# Mutating a minibinder against hydrogenase maturation factor HypA

Target, HypA: MHEWSLAEAVIHAASKIVEREGLKEVREVVIRVGELQQIELEVLEFALTELKKGTRFEDAEFVLETMRAEFECRVCGHRWYFDAKELDERVQEDIHFVPEVVHAYVRCPRCGSPDFNVLKGRGVWIERIRGLR

Starting binder: GPNKLVTLRFHPPGPYLAYWLAQSEEFIRRVRRIFERALEIAGDHPEIRRIREEFEAAVRAVREGRYELPPYEVEEEQ

The two are predicted to dock like this:
């Protein structure tokens, strides 16, 4: 499952950071999740809870903070929010893996242009890690 | 001195976790097929082509051990 692979990636990346900084205990890891990624948050939370067992993160709290996906038309300047319900489920799955393909499937609702910027809501990243050094 | 509580804050954009997922051959193959499908629909779309090129560069960087963590700040608490 994709969310499980993502949870593994989170633990792996966090481990490298913690080792570099010499943290002895990790208390909190905050992860930003862009809406365009189409992540099932409950599945990701469960995967993190299971995968942290037996690691230095066992007692750490993993916090997921979401970010709405927002677009801006390069032709007319109109701004709008991503609406996954307007897209076929197969397209949503493709965007889930590769958010940038949204440019193939979404057009500005005001002028119809496929030429727009993704202002925010793309990506999954570690925002911060808190622990004892 | 006693252990100190610290916060590591990553500047936007932080570590891109999709980049770390680029280590899986099955994931890489799926991403490539998704790009091919999107380009069939959209034609020669510059943004999609650019991001595909960035993805392939990221795959090479990970395999060659050249990926570096983005900058972050260490903040100590008393």
């Amino acid at each position: 499952m994709h969310e499980w692979s993502l949870a593994e990636a989170v633990i792996h990346a966090a481990s490298k950071i913690v080792e570099r900084e010499g943290l002895k205990e990790v208390r909190e890891v905050v992860i930003r999740v862009g809406e365009l990624q189409q992540i099932e948050l409950e599945v990701l939370e469960f995967a993190l809870t299971e995968l942290k067992k037996g690691t230095r993160f066992e007692d750490a709290e993993f916090v997921l903070e979401t970010m709405r996906a927002e677009f801006e038309c390069r032709v007319c300047g109109h701004r709008w929010y991503f609406d996954a319900k307007e897209l076929d489920e197969r397209v949503q799955e493709d965007i889930h893996f590769v958010p940038e393909v949204v440019h193939a499937y979404v057009r500005c609702p005001r002028c119809g242009s496929p030429d727009f910027n993704v202002l925010k809501g793309r990506g999954v990243w570690i925002e911060r890690i808190r622990g004892l050094r | 001195g006693p252990n100190k509580l610290v916060t590591l804050r990553f500047h936007p954009p932080g570590p891109y976790l999709a980049y770390w997922l680029a280590q899986s051959e099955e994931f890489i193959r799926r991403v490539r097929r998704i790009f091919e499908r999107a380009l069939e629909i959209a034609g020669d779309h510059p943004e999609i082509r650019r991001i595909r090129e960035e993805f392939e560069a990221a795959v090479r960087a990970v395999r060659e051990g050249r990926y570096e963590l983005p900058p972050y700040e260490v903040e100590e608490e008393q």

All structures and binding effects here were computed, and none was measured.

## L to Q at position 69

The binder's loop residue L69 rested against target I17. The mutant came out level with the starting design in the prediction. Glutamine only grazed target K16, I17 and R20, suggesting that the leucine contact contributed little.

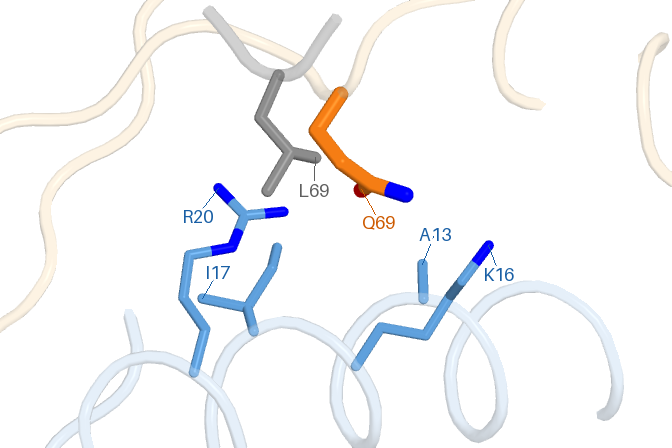
L to Q at position 69 near target K16, I17 and R20, with the old side chain gray, the new one orange and target residues blue. Dashes in these pictures mark polar contacts in a single prediction; the discussion ignores those that don't recur across predictions.

## T to I at position 7, L to P at 8, E to S at 77

In the binder's first strand, T7 touched target R128, while L8 touched E21 and made a backbone hydrogen bond with I129. Second-strand E77 formed a salt bridge with target R130. Predicted binding hardly changed, so the start remained the current lead.

The binder shifted: I7 and P8 had no stable target contacts, and S77 bonded to the backbone of target G131. Proline lacks the amide hydrogen used in strand pairing, but the new arrangement may have compensated.

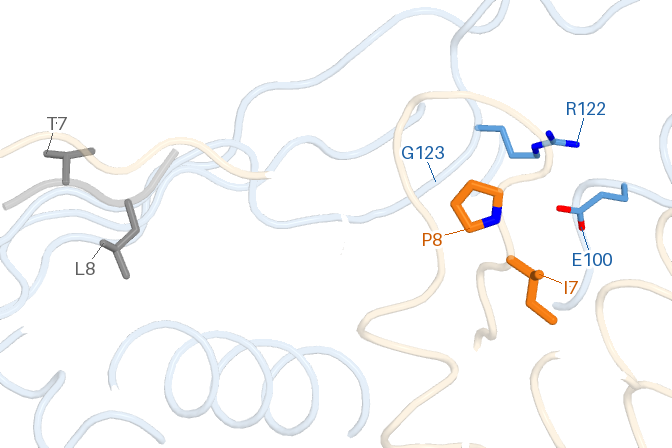
L to P at position 8 and T to I at 7, with the old binder overlaid on the new pose near target E100, R122 and G123.

## L to Y at position 8, P to R at 15, A to M at 38

Binder L8 lay against target E21 and I129, loop residue P15 against I126, and second-helix A38 against V101. Together, the mutations were expected neither to help nor to hurt. Y8 kept the backbone bond, R15 formed a salt bridge with target E100, and M38 still met V101. Contacts lost elsewhere may have offset any gain.

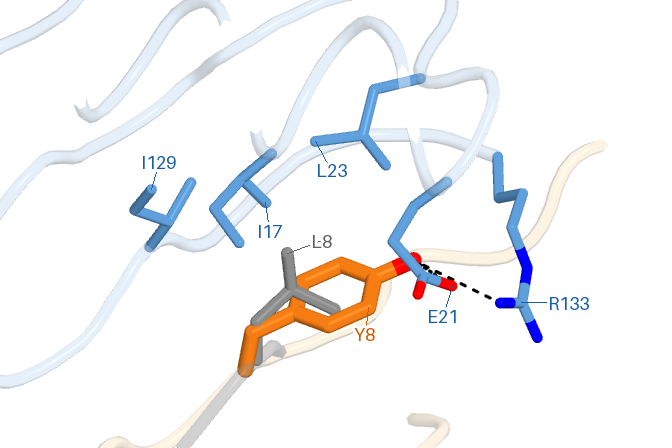
L to Y at position 8 beside target E21, L23, I129 and R133.

## Y to F at position 16, R to K at 30

Y16, in the binder's first helix, only brushed target V124, and R30, in the second, leaned on target F97. This mutant came out far ahead in the prediction and became the current lead.

F16 settled against target L6, A9 and V10, while K30 kept F97 and added a salt bridge to target E93. Losing the hydroxyl probably suited the ring to that nonpolar patch, although this pair alone could not separate the two effects.

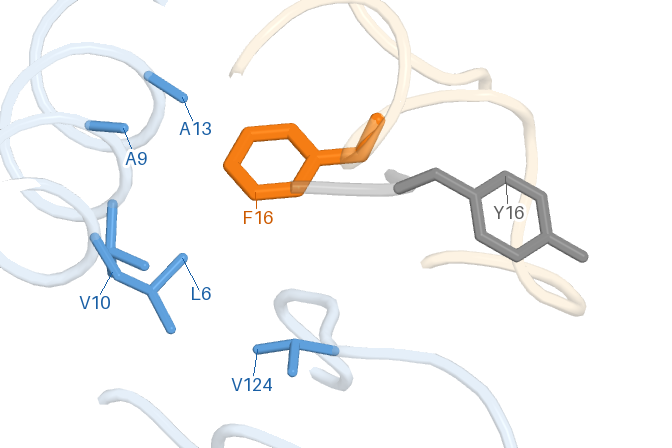
Y to F at position 16 among target L6, A9, V10 and V124.

## F to I at position 35

F35, in the binder's second helix, sat against target V98. The mutation was expected to help and was carried forward. Isoleucine only skimmed V98, but binder I51 now reached it. The smaller side chain may have let neighboring helices fit the target better.

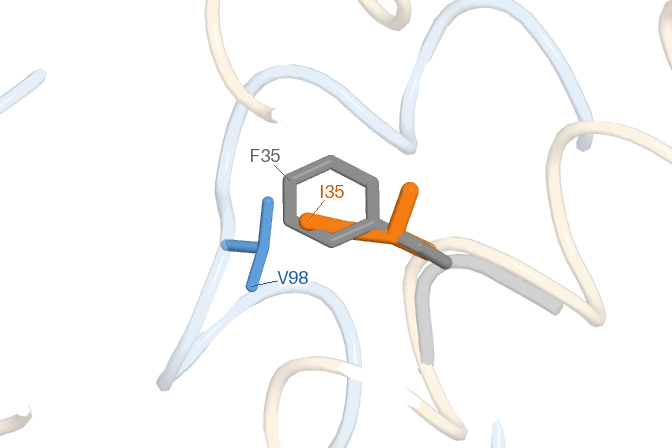
F to I at position 35 next to target V98.

## I to A at position 51

From the binder's third helix, I51 contacted target V98 and E100. The prediction showed essentially no change, and the current lead stayed. Alanine lost V98, perhaps balanced by binder I48 meeting target V101.

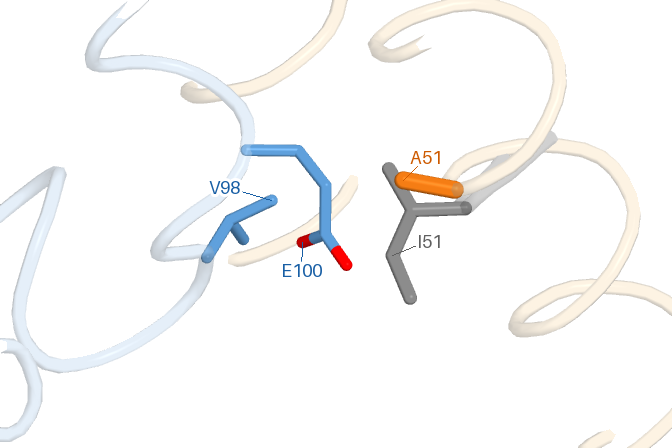
I to A at position 51 with target V98 and E100.

## F to L at position 16

Binder F16 covered target A9 and V10. Leucine came out about even in the prediction and was not kept. It made only glancing contact with target A13 and V124, so the contacts did not explain the tolerance.

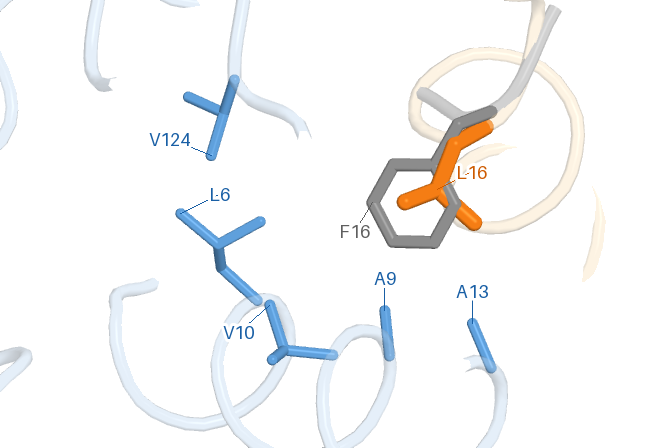
F to L at position 16 near target A9, V10, A13 and V124.

## F to I at position 10, I to A at 51

The binder's strand residue F10 touched target I17 and the stretch from I126 through I129, while binder I51 touched target V98 and E100. No real effect on binding was predicted. I10 preserved the phenylalanine's contacts and the backbone bond to target E127, which probably explained its tolerance. A51 again lost V98.

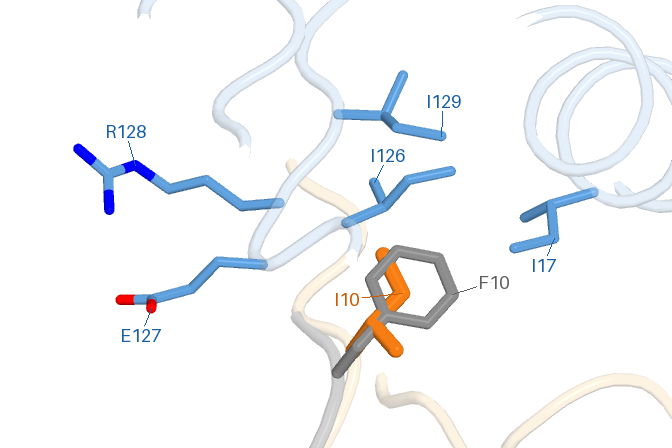
F to I at position 10 against target I17 and I126 through I129.

## P to A at position 13, I to V at 41

Binder P13, in a loop, lay on target W125, and second-helix I41 met target A104 and Y105. The pair came out behind in the prediction. A13 had no lasting contact, and V41 retained only Y105. Either loss of nonpolar packing could have been responsible.

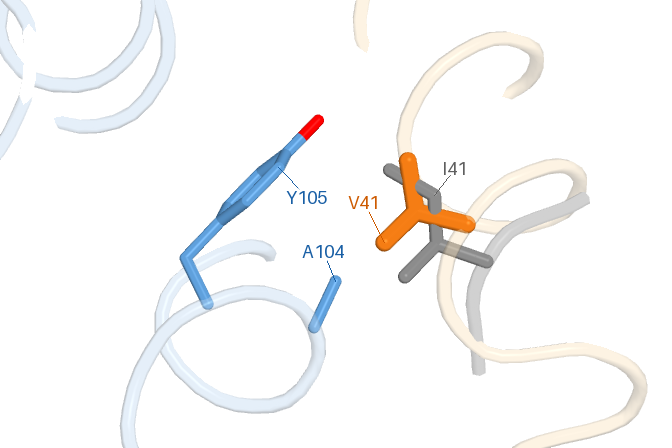
I to V at position 41 beside target A104 and Y105.

## R to M at position 9, L to E at 69

The binder's strand residue R9 lay against target R128 despite their like charges, and L69 touched target K16, I17 and R20. These mutations were expected to hurt badly.

M9 merely grazed target E100, E69 formed a salt bridge with target R20, and binder L8 lost its packing against target I129. Disturbed strand packing may have outweighed the new charge pair, but neither mutation was tested alone.

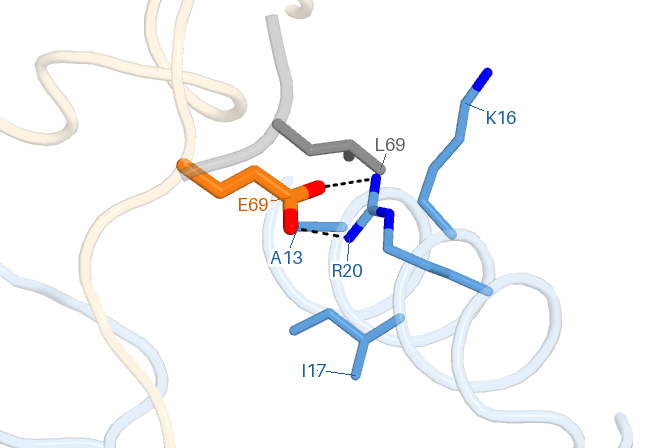
L to E at position 69 near target K16, I17 and R20.

## A to I at position 38

Binder A38 faced target V101. The mutant fell far behind the current lead in the prediction. Isoleucine also reached target Y105, but binder I34 lost V101 and binder I51 lost V98. Since flexible methionine had been tolerated in an earlier combination, the likely problem was isoleucine's branching close to the helix backbone, more than its size.

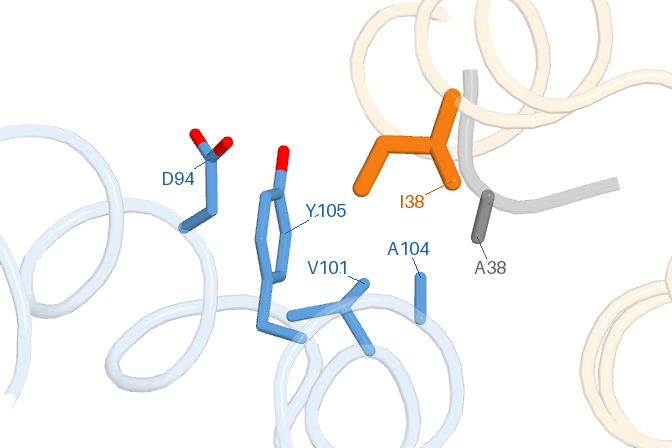
A to I at position 38 among target D94, V101, A104 and Y105.

## P to D at position 12, W to H at 20, F to N at 27

The binder's loop residue P12 touched target W125. First-helix W20 contacted target S5, L6 and A9, hydrogen bonding to S5, and second-helix F27 met target H2 and F97. The combination came out ahead in the prediction and became the current lead.

H20 kept the tryptophan's packing partners and added target M1, while D12 and N27 made little or no contact. Binder R9 gained a salt bridge to target E127. The benefit may have come from such adjustments nearby, and no single mutation could be credited.

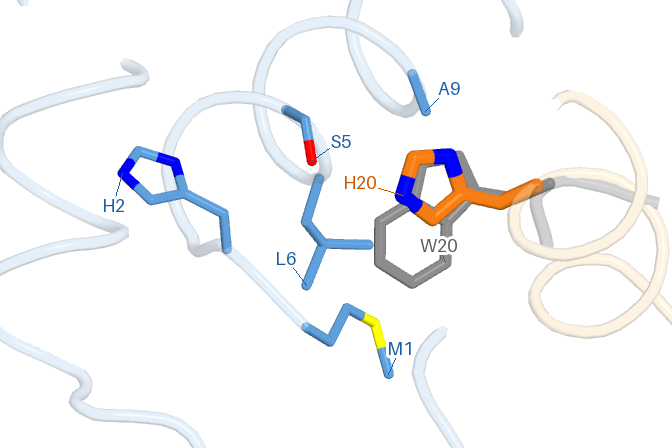
W to H at position 20 beside target M1, S5, L6 and A9.

## K to I at position 4

K4, in the binder's first strand, made a backbone hydrogen bond with target R133. Predicted binding stayed about the same. Isoleucine kept the bond, suggesting that the side chain mattered little here.

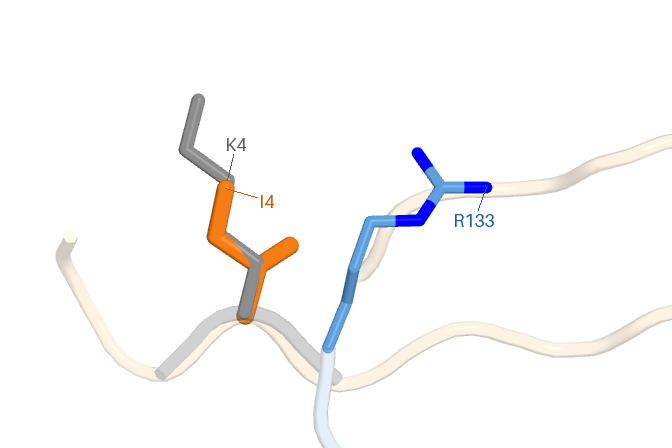
K to I at position 4 next to target R133.

## L to F at position 5, F to H at 16, A to E at 38

The binder's strand residue L5 lay along target R130, G131 and L132. F16 covered target L6, A9, V10 and A13, and A38 touched target V101. The prediction put this mutant behind.

F5 added target R27, but H16 left the nonpolar patch for target W125. E38 paired with target R90 while approaching the negatively charged D94. Polarity at 16 or repulsion at 38 could each have contributed.

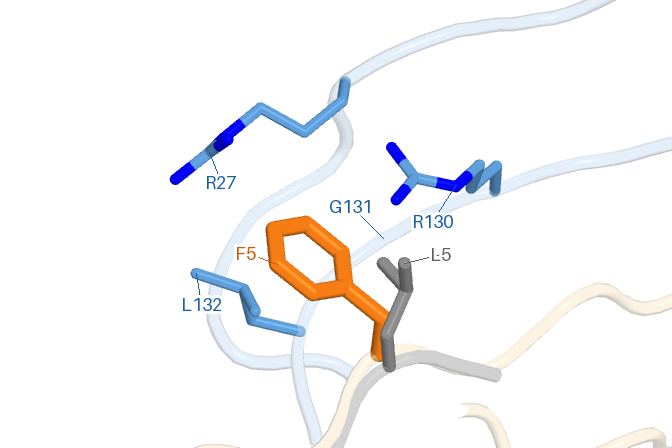
L to F at position 5 with target R27, R130, G131 and L132.

## V to I at position 31, E to R at 76

Binder V31, in the second helix, touched target V98, and second-strand E76 formed a salt bridge with target R133. The result was a near tie in the prediction. I31 added target F97, while R76 had no steady partner. The effects may have cancelled, or both may have been small.

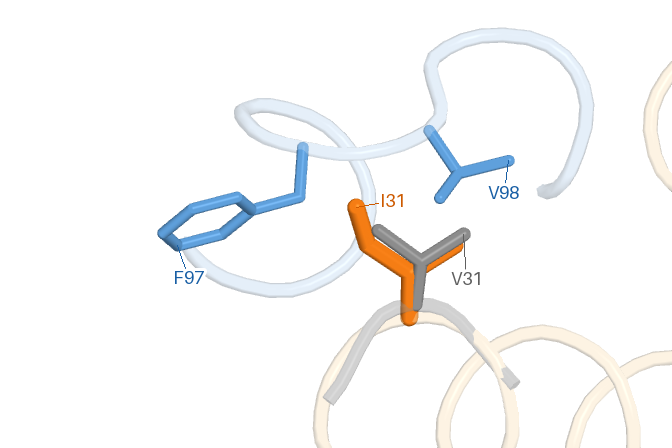
V to I at position 31 against target F97 and V98.

## K to R at position 30

Binder K30 touched target F97 and paired with E93. Restoring arginine was expected to make little difference, and lysine stayed. R30 kept F97 but lost the salt bridge, which suggested that the earlier large gain came mainly from Y to F at position 16.

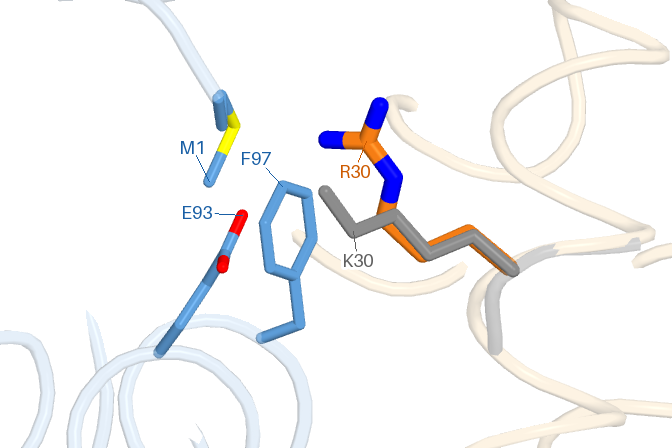
K to R at position 30 near target E93 and F97.

## F to I at position 10

Binder F10 contacted target I17, I126 and E127. On its own, this mutation also came out level in the prediction. I10 kept I126 and the backbone bond to E127, while binder L8 picked up target I17, possibly compensating for the missing ring.

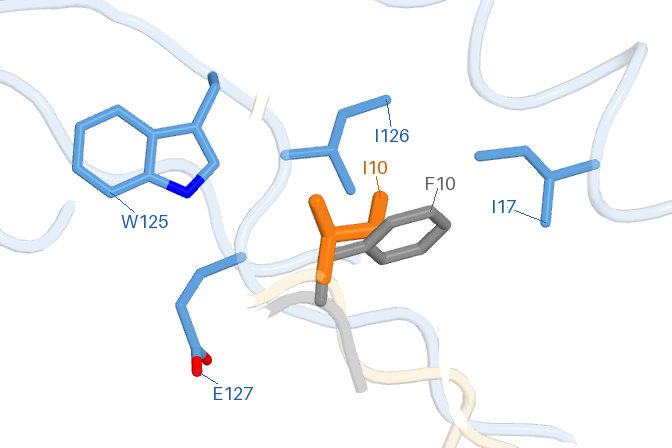
F to I at position 10 with target I17, I126 and E127.

## L to E at position 8, I to R at 41

Binder L8 sat against target E21 and I129, and I41 against target A104 and Y105. This pair was expected to hurt.

The binder slid along the target strand: E8 bonded to the backbone of I126 instead of I129 and formed a salt bridge with target R20. R41 kept Y105 and hydrogen bonded to the A104 backbone. The altered strand pairing was a plausible cause, though either new charge could have contributed.

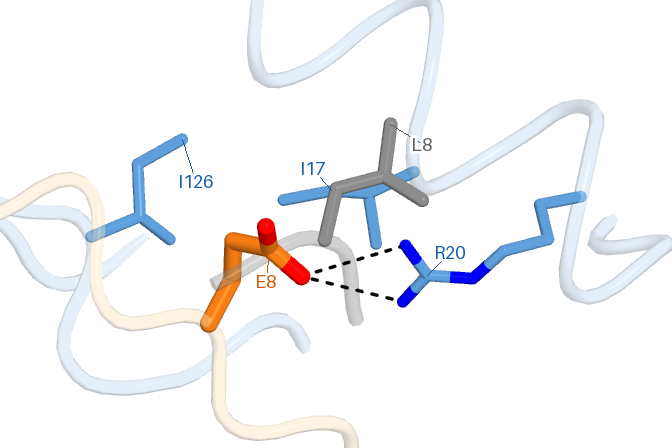
L to E at position 8, with the old binder overlaid on the new pose near target I17, R20 and I126.

## N to S at position 3, R to N at 50

The binder's loop residue N3 brushed target L132 and R133. Third-helix R50 paired with target E100 but sat near the positively charged R122. The mutant was neither ahead nor behind in the prediction and was not kept. S3 rested on L132, and N50 gave up both an attraction and a repulsion, which may have balanced.

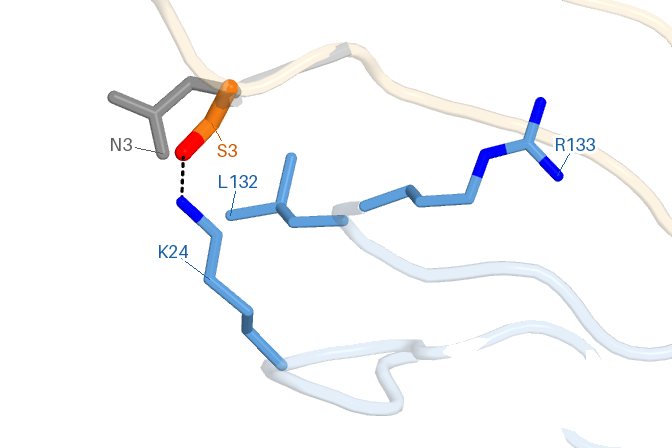
N to S at position 3 near target K24, L132 and R133.

## The final design and what HypA wants from a binder

The best design came out far ahead of the start in the prediction. It carried P to D at position 12, Y to F at 16, W to H at 20, F to N at 27, R to K at 30 and F to I at 35.

Final binder: GPNKLVTLRFHDPGPFLAYHLAQSEENIRKVRRIIERALEIAGDHPEIRRIREEFEAAVRAVREGRYELPPYEVEEEQ

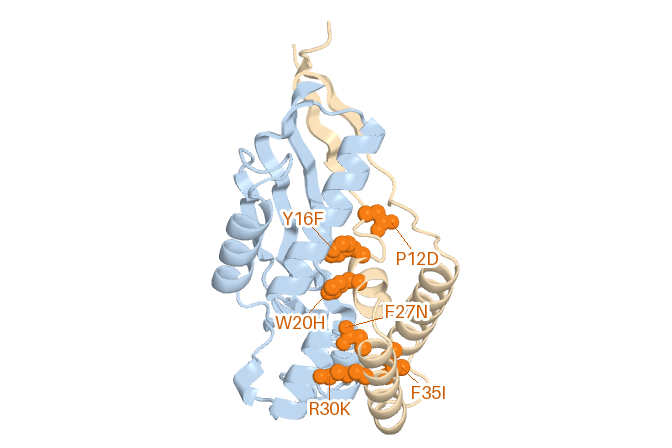
The final complex, with the target pale blue, the binder pale orange and side chains that differ from the start as orange spheres.

The predictions favored a binder strand paired with target E127 through R133, using the backbones of positions 4, 6, 8 and 10. Isoleucine was tolerated at 4 and 10. In the first helix, they favored a nonpolar residue at 16, with phenylalanine covering target L6, A9, V10 and A13 and leucine doing about as well. Binder H20 was favored in combination with D12 and N27.

Along target F97, V98, V101, A104 and Y105, the favored binder presented nonpolar side chains at 31, 34, 35 and 41, with isoleucine preferred to phenylalanine at 35, and alanine at 38. Salt bridges from binder positions 30, 50 and 76 appeared dispensable.

The clearest thing to avoid was isoleucine at 38. The predictions also disfavored combinations that put charges at 8 and 41, trimmed 13 and 41, made 16 and 38 polar, or joined methionine at 9 with glutamate at 69. Several of those gained a salt bridge and still fell behind, so preserving strand pairing and nonpolar fit appeared to matter more.